# Redesigning a minibinder for a Fido domain-containing protein

The target is a Fido domain-containing protein, or possibly one domain of it: MVSDNIVMKIHKQYLTETNEQILLRHKKRTGEPVYIGIIQKNMDEVLTMINNVGNSGNKEQDLLEITAHILGVITLKQPFLDGNRRTGIIAAGKFLRDNGYDLDIDPEEENSELRSMLRRTKNRMLTLNQEVMGQLSFYISKRMKEHEPRR

The starting binder has 72 residues: SDEEIDEILAQALLRILREALRRAKSAEKKRLLKQLIRKVEDYGISGDSDDGDETPEEFYANILNYAVAVAQ

In silico complex, binder last:
């Protein structure tokens, strides 16, 4: 058996650096105040939920499941005081890129459909809504492809 | 009016946040509560939130959820 742990774990620093960069860039661009802060309990729950999925053994399927959870779980648990949605989207793209895939999401073009799915998750304090997770997985599956470094 | 109701909600939420701040035990909890207070105060000035589509009621409910999580 050749076991290849090709899927990298999501670390707290991954998410916190993304959130900080997004908020600082927003502040620089707009001059508006930003609110940087982490609810540690919520962050712990996010990391637990994300790191407990993607164990099927199929690389592409596992990456899809993890990516969908990055989007859905950050929105559900709101670990950051601000920028949760954007952090989830950008962190999902970075996660996929680090694992050899590109995520073809144009934040401006696809925001309304993706925002609607994530907003529905945001207003829930319980577990992930399975219908929304299915919609997120389908949405991502059409926009996820192996990275081709040379043409 | 809807504007008067939203103002009453904001002031009630600020009262809750300031009380939680007085009771907070740690510097981190205090810092988070100060940020939440600032976020509520700025919301009334700018009218925009990070999510853009959020109603005032959704915004205030989110702030309250944060306050509960910090206070635990």
């Amino acid at each position: 058996m050749v076991s290849d742990n090709i899927v990298m774990k999501i670390h707290k620093q991954y998410l916190t650096e993304t959130n900080e960069q997004i908020l600082l860039r927003h502040k620089k661009r707009t001059g508006e105040p930003v609110y940087i802060g982490i609810i540690q309990k919520n962050m712990d729950e996010v990391l637990t939920m994300i790191n407990n999925v993607g164990n099927s053994g199929n690389k592409e399927q596992d990456l899809l499941e993890i990516t969908a959870h990055i989007l859905g779980v950050i929105t559900l648990k709101q670990p950051f005081l601000d920028g949760n949605r954007r952090t989830g989207i950008i962190a999902a793209g970075k996660f996929l890129r680090d694992n050899g895939y590109d995520l073809d999401i144009d934040p401006e073009e696809e925001n309304s459909e993706l925002r609607s799915m994530l907003r529905r998750t945001k207003n829930r304090m319980l577990t992930l809504n399975q219908e929304v997770m299915g919609q997120l997985s389908f949405y991502i599956s059409k926009r996820m492809k192996e990275h081709e470094p040379r043409r | 009016s809807d504007e008067e109701i939203d103002e009453i909600l904001a002031q009630a939420l600020l009262r809750i946040l300031r009380e939680a701040l007085r009771r907070a035990k740690s510097a981190e909890k205090k810092r988070l509560l100060k940020q939440l207070i600032r976020k509520v105060e700025d919301y009334g000035i700018s009218g925009d939130s990070d999510d853009g589509d959020e109603t005032p009621e959704e915004f205030y409910a989110n702030i309250l959820n944060y306050a509960v999580a910090v206070a635990q």

The binder's helix 2 lies against target loops carrying Y35, I36, G37 and L81. An acidic binder loop follows, facing target R86 and K122, and helix 3 reaches target I39, Q78 and R119. All structures and outcomes here are computed predictions, and real binding may differ.

## 1. E28A, R31Q and D51L

In helix 2, E28 grazes target I38 and R31 hydrogen-bonds to the target's I36 backbone. Loop residue D51 pairs with target K122. The mutant scores below the starting design. L51 finds target L23, H26, D82 and R86, but A28 and Q31 make no lasting contact. The new packing probably cannot repay the lost polar bonds.

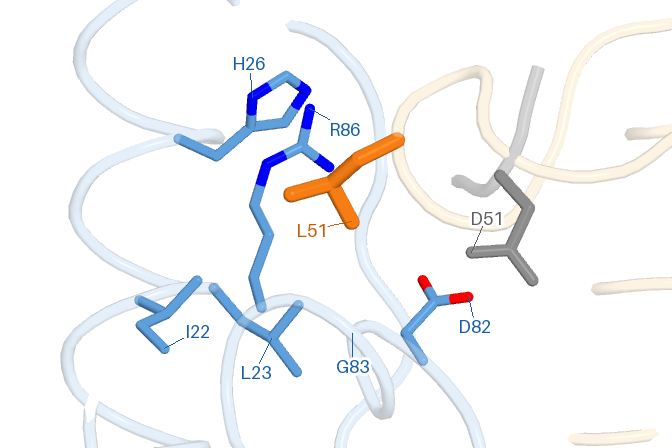
D51L near target L23, H26, D82 and R86, with the old side chain gray, the new one orange and the target's residues blue. The close-ups each come from a single predicted structure, whose polar contacts are dashed; the text follows the consensus of the predictions, so the two can differ.

## 2. S46M and V70I

S46 in helix 2 has no stable partner, while V70 in helix 3 brushes target I39. The result is level with the start, which stays. M46 rests on target P33 and I70 on target I39, apparently adding little.

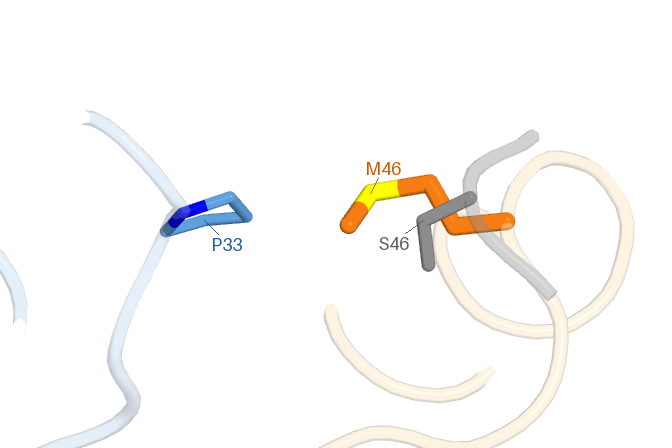
S46M beside target P33.

## 3. R15A, G52A and N65R

R15 sits off the interface in helix 1, G52 skims target R115, and N65 leans on target M125. Predicted binding hardly changes, and nothing is kept. R65 bonds to the target backbone at L76 and K122, perhaps offset by binder Y66 losing bonds to target F80 and N84.

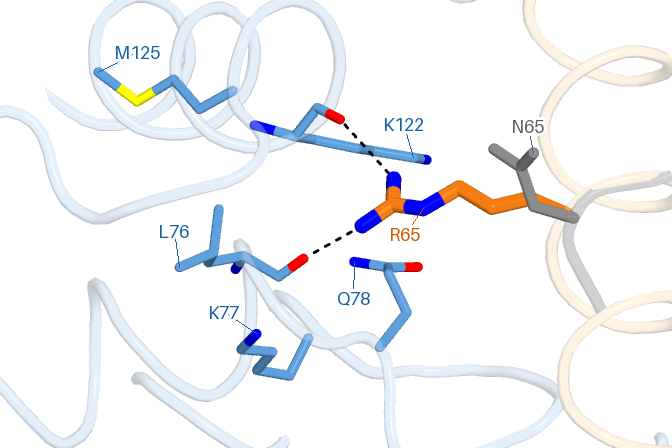
N65R among target L76, K122 and M125.

## 4. R31G and D42N

R31 bonds to the target's I36 backbone, and D42 both bonds to and packs against target Y35. This mutant roughly ties with the start and is set aside. N42 keeps the hydrogen bond while G31 loses contact, suggesting that R31's bond is dispensable.

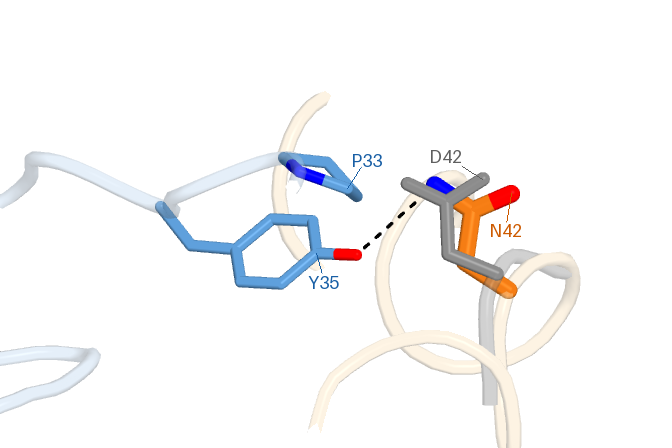
D42N beside target P33 and Y35.

## 5. D50H and Y66L

D50 forms a salt bridge with target R86 but lies near the like-charged target D82. Y66 touches target I39, Q78, F80, L81 and N84, partly through hydrogen bonds. The mutant is predicted to bind more tightly and becomes the best design so far.

H50 bonds to target D82 and packs against target Y35, while L66 touches only target I39. Binder Q35 and R38 gain bonds to the target backbone, so a smaller residue at 66 may let helix 2 settle, though neither replacement is tested alone.

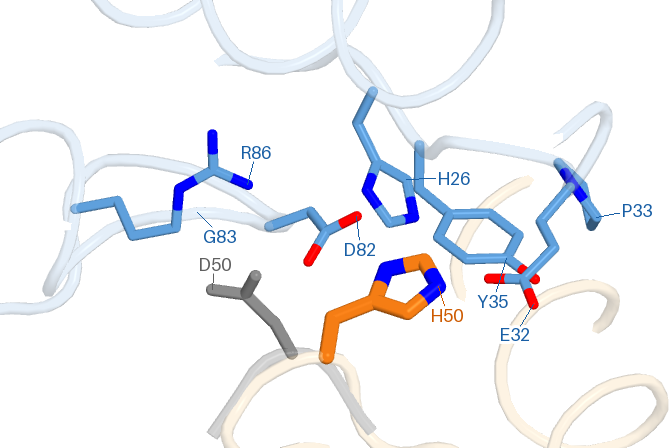
D50H among target Y35, D82 and R86.

## 6. L32I and N62W

L32 rests on target G37 and L81. N62, in helix 3, bonds to target Q78 and touches K122. Together the replacements score far below the best design so far. Both positions keep their partners and W62 adds target M125, but binder K39 loses its salt bridge to target D82. Extra bulk or altered branching may disturb the fit.

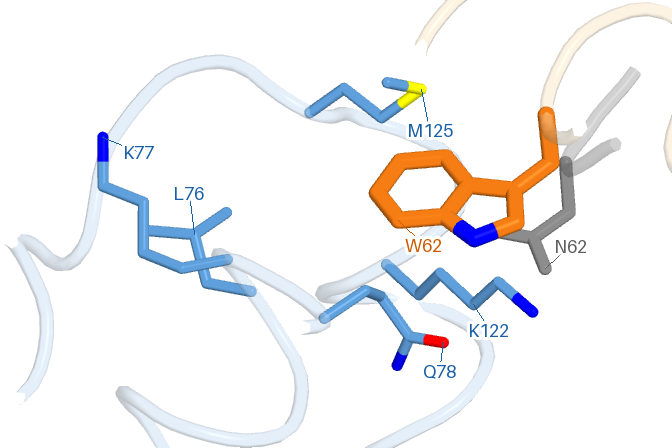
N62W near target Q78, K122 and M125.

## 7. Q35D, D53A and A69L

Q35 bonds to the target's I36 backbone and lies against L81, D53 pairs with target R115 and R119, and A69 touches target I39. Predicted binding is far weaker, and the binder cannot be placed reliably. Aspartate cannot donate a hydrogen bond as glutamine does, and alanine cannot form salt bridges, so either could contribute.

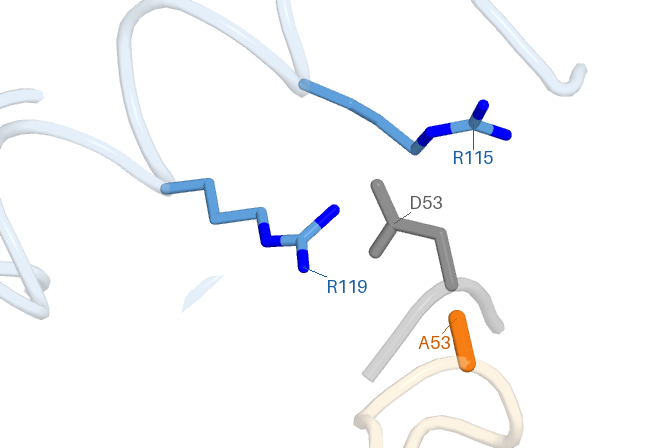
D53A overlaid on the earlier pose, near target R115 and R119.

## 8. R31H, D53M and E58D

R31 meets the target's I36 backbone, D53 target R115 and R119, and E58 target R119 and N123. This combination scores below the best design so far. H31 keeps its bond, but M53 trades salt bridges for packing against target K122, and the shorter D58 loses N123. This basic patch seems to prefer acids that can reach it.

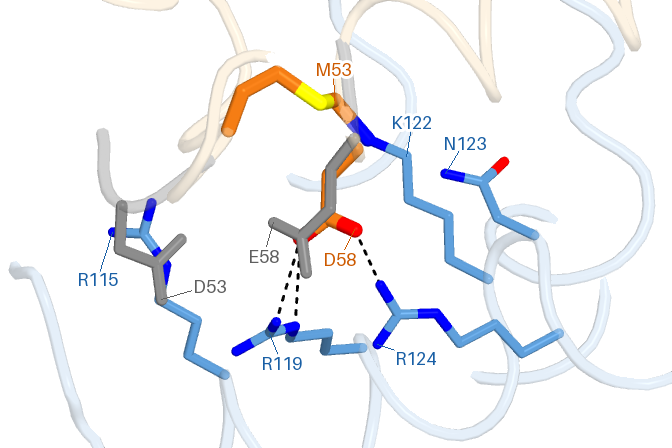
D53M and E58D near target R115, R119, K122 and N123.

## 9. K39R, N62Y and L66Y

K39 touches target Y35, bonds to the L81 backbone and pairs with D82. N62 contacts target Q78 and K122, and L66 target I39. The mutant scores far below the best design so far, with no dependable placement. Tyrosines a helical turn apart may crowd the interface, or arginine may fit poorly at 39.

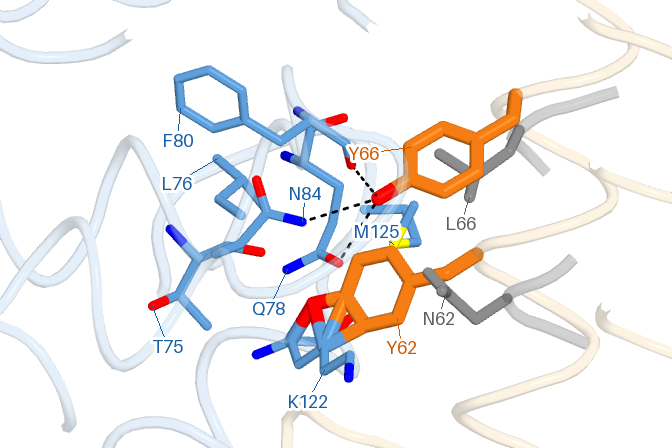
L66Y and N62Y near target Q78, F80 and K122.

## 10. H50D and E54D

In the loop, H50 contacts target Y35 and D82, and E54 pairs with target K122. Predicted binding is about the same, so mutant 5 stays. D50 forms salt bridges with target R85 and R86, and D54 with target R119 and K122. Histidine therefore looks unnecessary at 50.

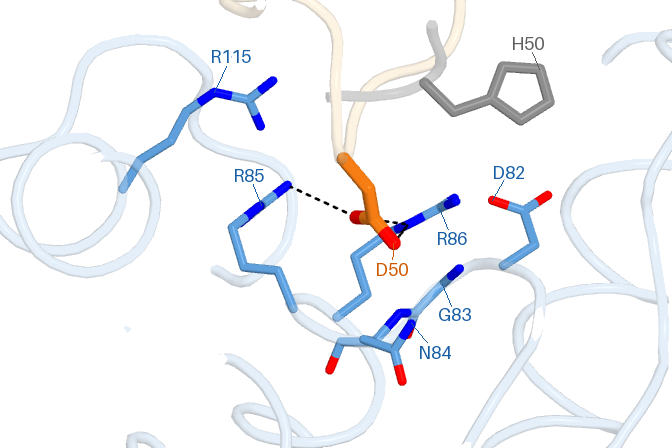
H50D among target D82, R85 and R86.

## 11. Q35Y and Q72Y

Q35 bonds to the target's I36 backbone, while the terminal Q72 only grazes target K41. The pair is predicted to bind far more weakly. The tyrosine at 35 lies against target Y35, I36 and L81 without that bond, and Y72 finds no partner. A rigid ring may be a poor substitute for a flexible donor at 35.

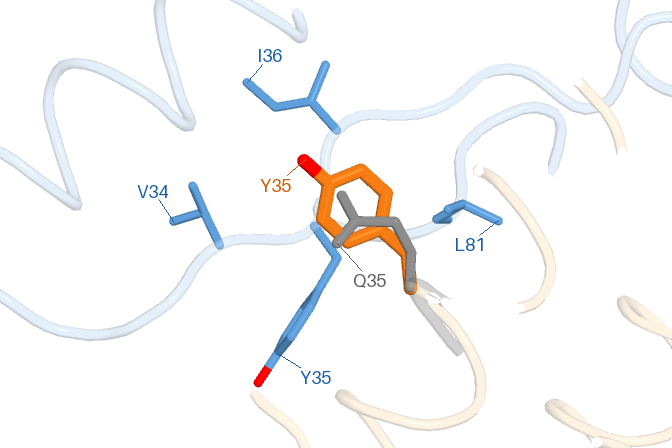
Q35Y beside target Y35, I36 and L81.

## 12. E28D, Q35R and A69V

E28 brushes target I38, Q35 contacts target I36 and L81, and A69 sits against target I39. The outcome is essentially a tie, and mutant 5 remains. R35 preserves both backbone bond and packing, plausibly because arginine is also a flexible donor. V69 additionally reaches target K41.

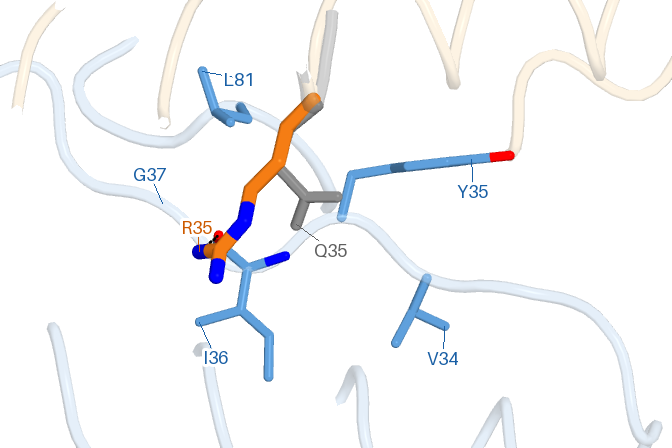
Q35R beside target I36 and L81.

## 13. L32I, K39E and E54A

L32 touches target G37 and L81, while K39 and E54 pair with target D82 and K122, respectively. Far weaker binding is predicted, and the binder's position is uncertain. Placing an acid opposite target D82 is a likely cause, although L32I also appears in low-scoring mutant 6.

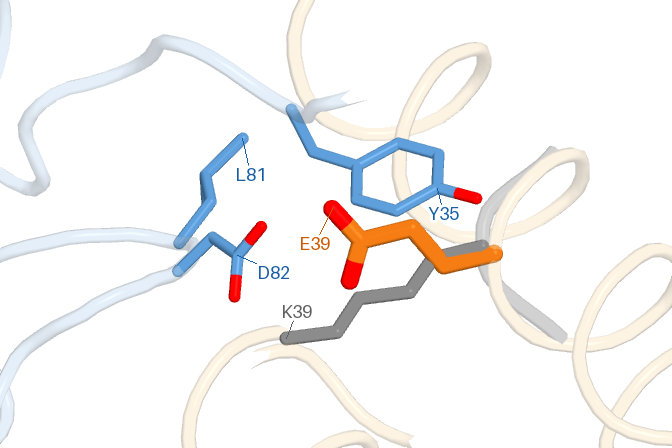
K39E overlaid on the earlier pose, near target Y35, L81 and D82.

## 14. R38Q, S46Y and N62T

R38 bonds to the target's V34 backbone and touches Y35, S46 lacks a partner, and N62 bonds to target Q78. The mutant scores below the best design so far. Q38 keeps only the packing, Y46 makes no lasting contact, and T62 bonds to target K122 instead. The lost bonds may explain the drop.

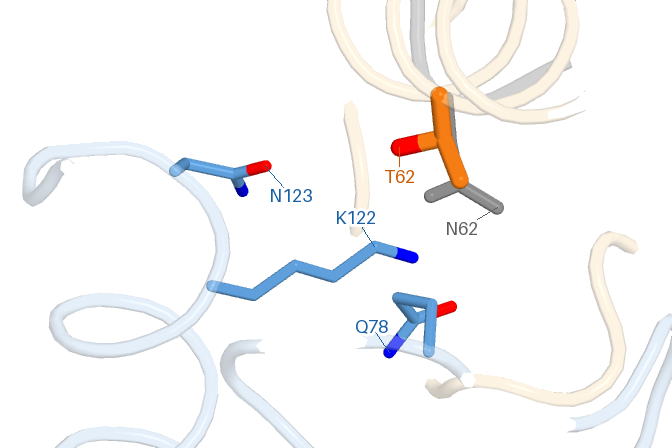
N62T near target Q78, K122 and N123.

## 15. D48S, H50D and V70I

Loop residue D48 sits near another acid, target E32. H50 contacts target Y35 and D82, and V70 touches target I39. This mutant scores above the best design so far and takes its place. S48 has no stable contact, D50 pairs with target R86, and I70 stays on target I39. Since H50D and V70I each appeared in earlier ties, relief of repulsion at 48 is a plausible but untested explanation.

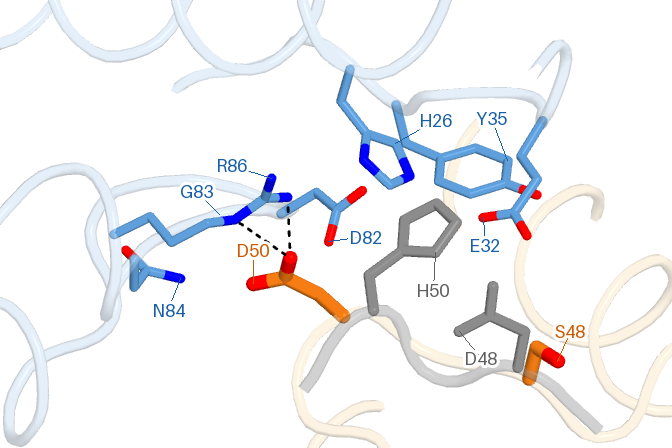
H50D and D48S near target E32, D82 and R86.

## 16. R38Q, S46Y and E54D

R38 now only rests on target Y35, S46 is free, and E54 pairs with target K122. The result is on a par with mutant 15, which stays. Q38 keeps the packing, Y46 meets target E32 and P33, and D54 adds target R119. This hints that N62T hurt mutant 14, though the parent designs differ.

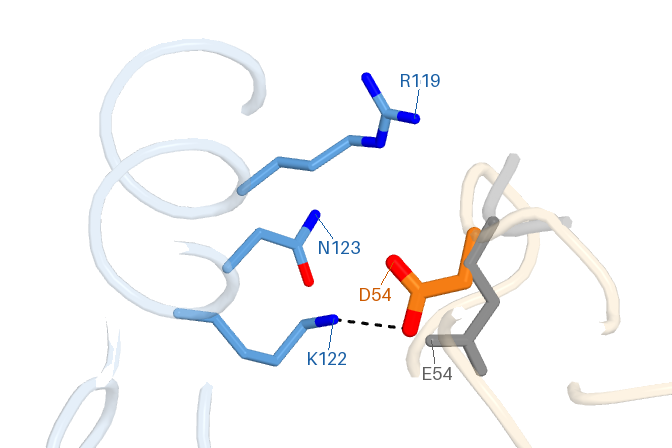
E54D near target R119, K122 and N123.

## 17. Q35F and I70M

Q35 bonds to the target's I36 backbone, and I70 lies against target I39. The mutant is predicted to bind far more weakly, with no trustworthy pose to inspect. Phenylalanine's ring cannot make the bond, which fits the other results at 35, but I70M may contribute.

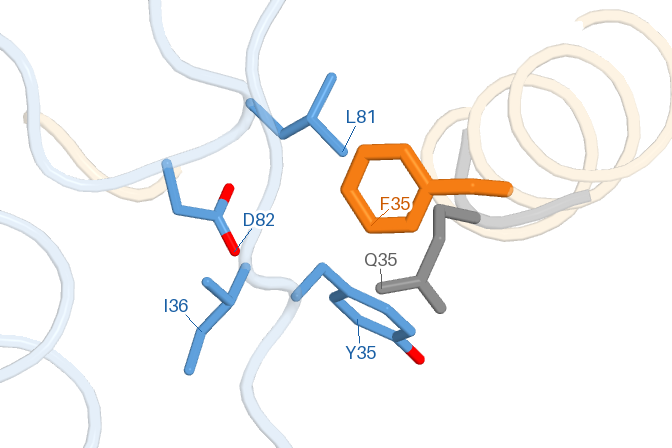
Q35F near target Y35, I36 and L81.

## What this target wants

The best design overall is mutant 15, which scores far above the start and differs from it by D48S, Y66L and V70I: SDEEIDEILAQALLRILREALRRAKSAEKKRLLKQLIRKVEDYGISGSSDDGDETPEEFYANILNLAVAIAQ

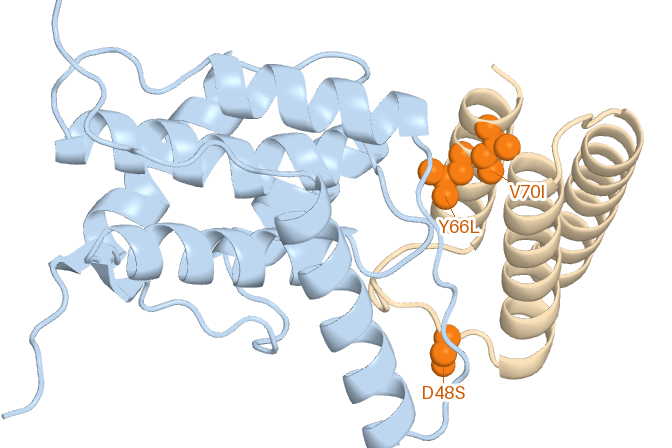
The final complex, with the target pale blue, the binder pale orange and the side chains of D48S, Y66L and V70I as orange spheres.

Every mutant combines replacements, so lessons about single positions are inferences. On the binder's helix 2, the predictions favor leucines at 32 and 36 against target L81, a flexible donor such as glutamine or arginine at 35, lysine at 39 opposite target D82, and a hydrogen-bonding partner for target Y35 at 42.

They also favor acids at binder positions 51, 53, 54 and 58, facing target R85, R119 and K122, and a neutral residue at 48. Further along helix 3, asparagine at 62 suits target Q78, and aliphatic side chains at 66 and 70 cover target I39. The choices to avoid are rings at binder positions 35 and 62, acids at 35 and 39, and nonpolar replacements for the loop's salt-bridging acids.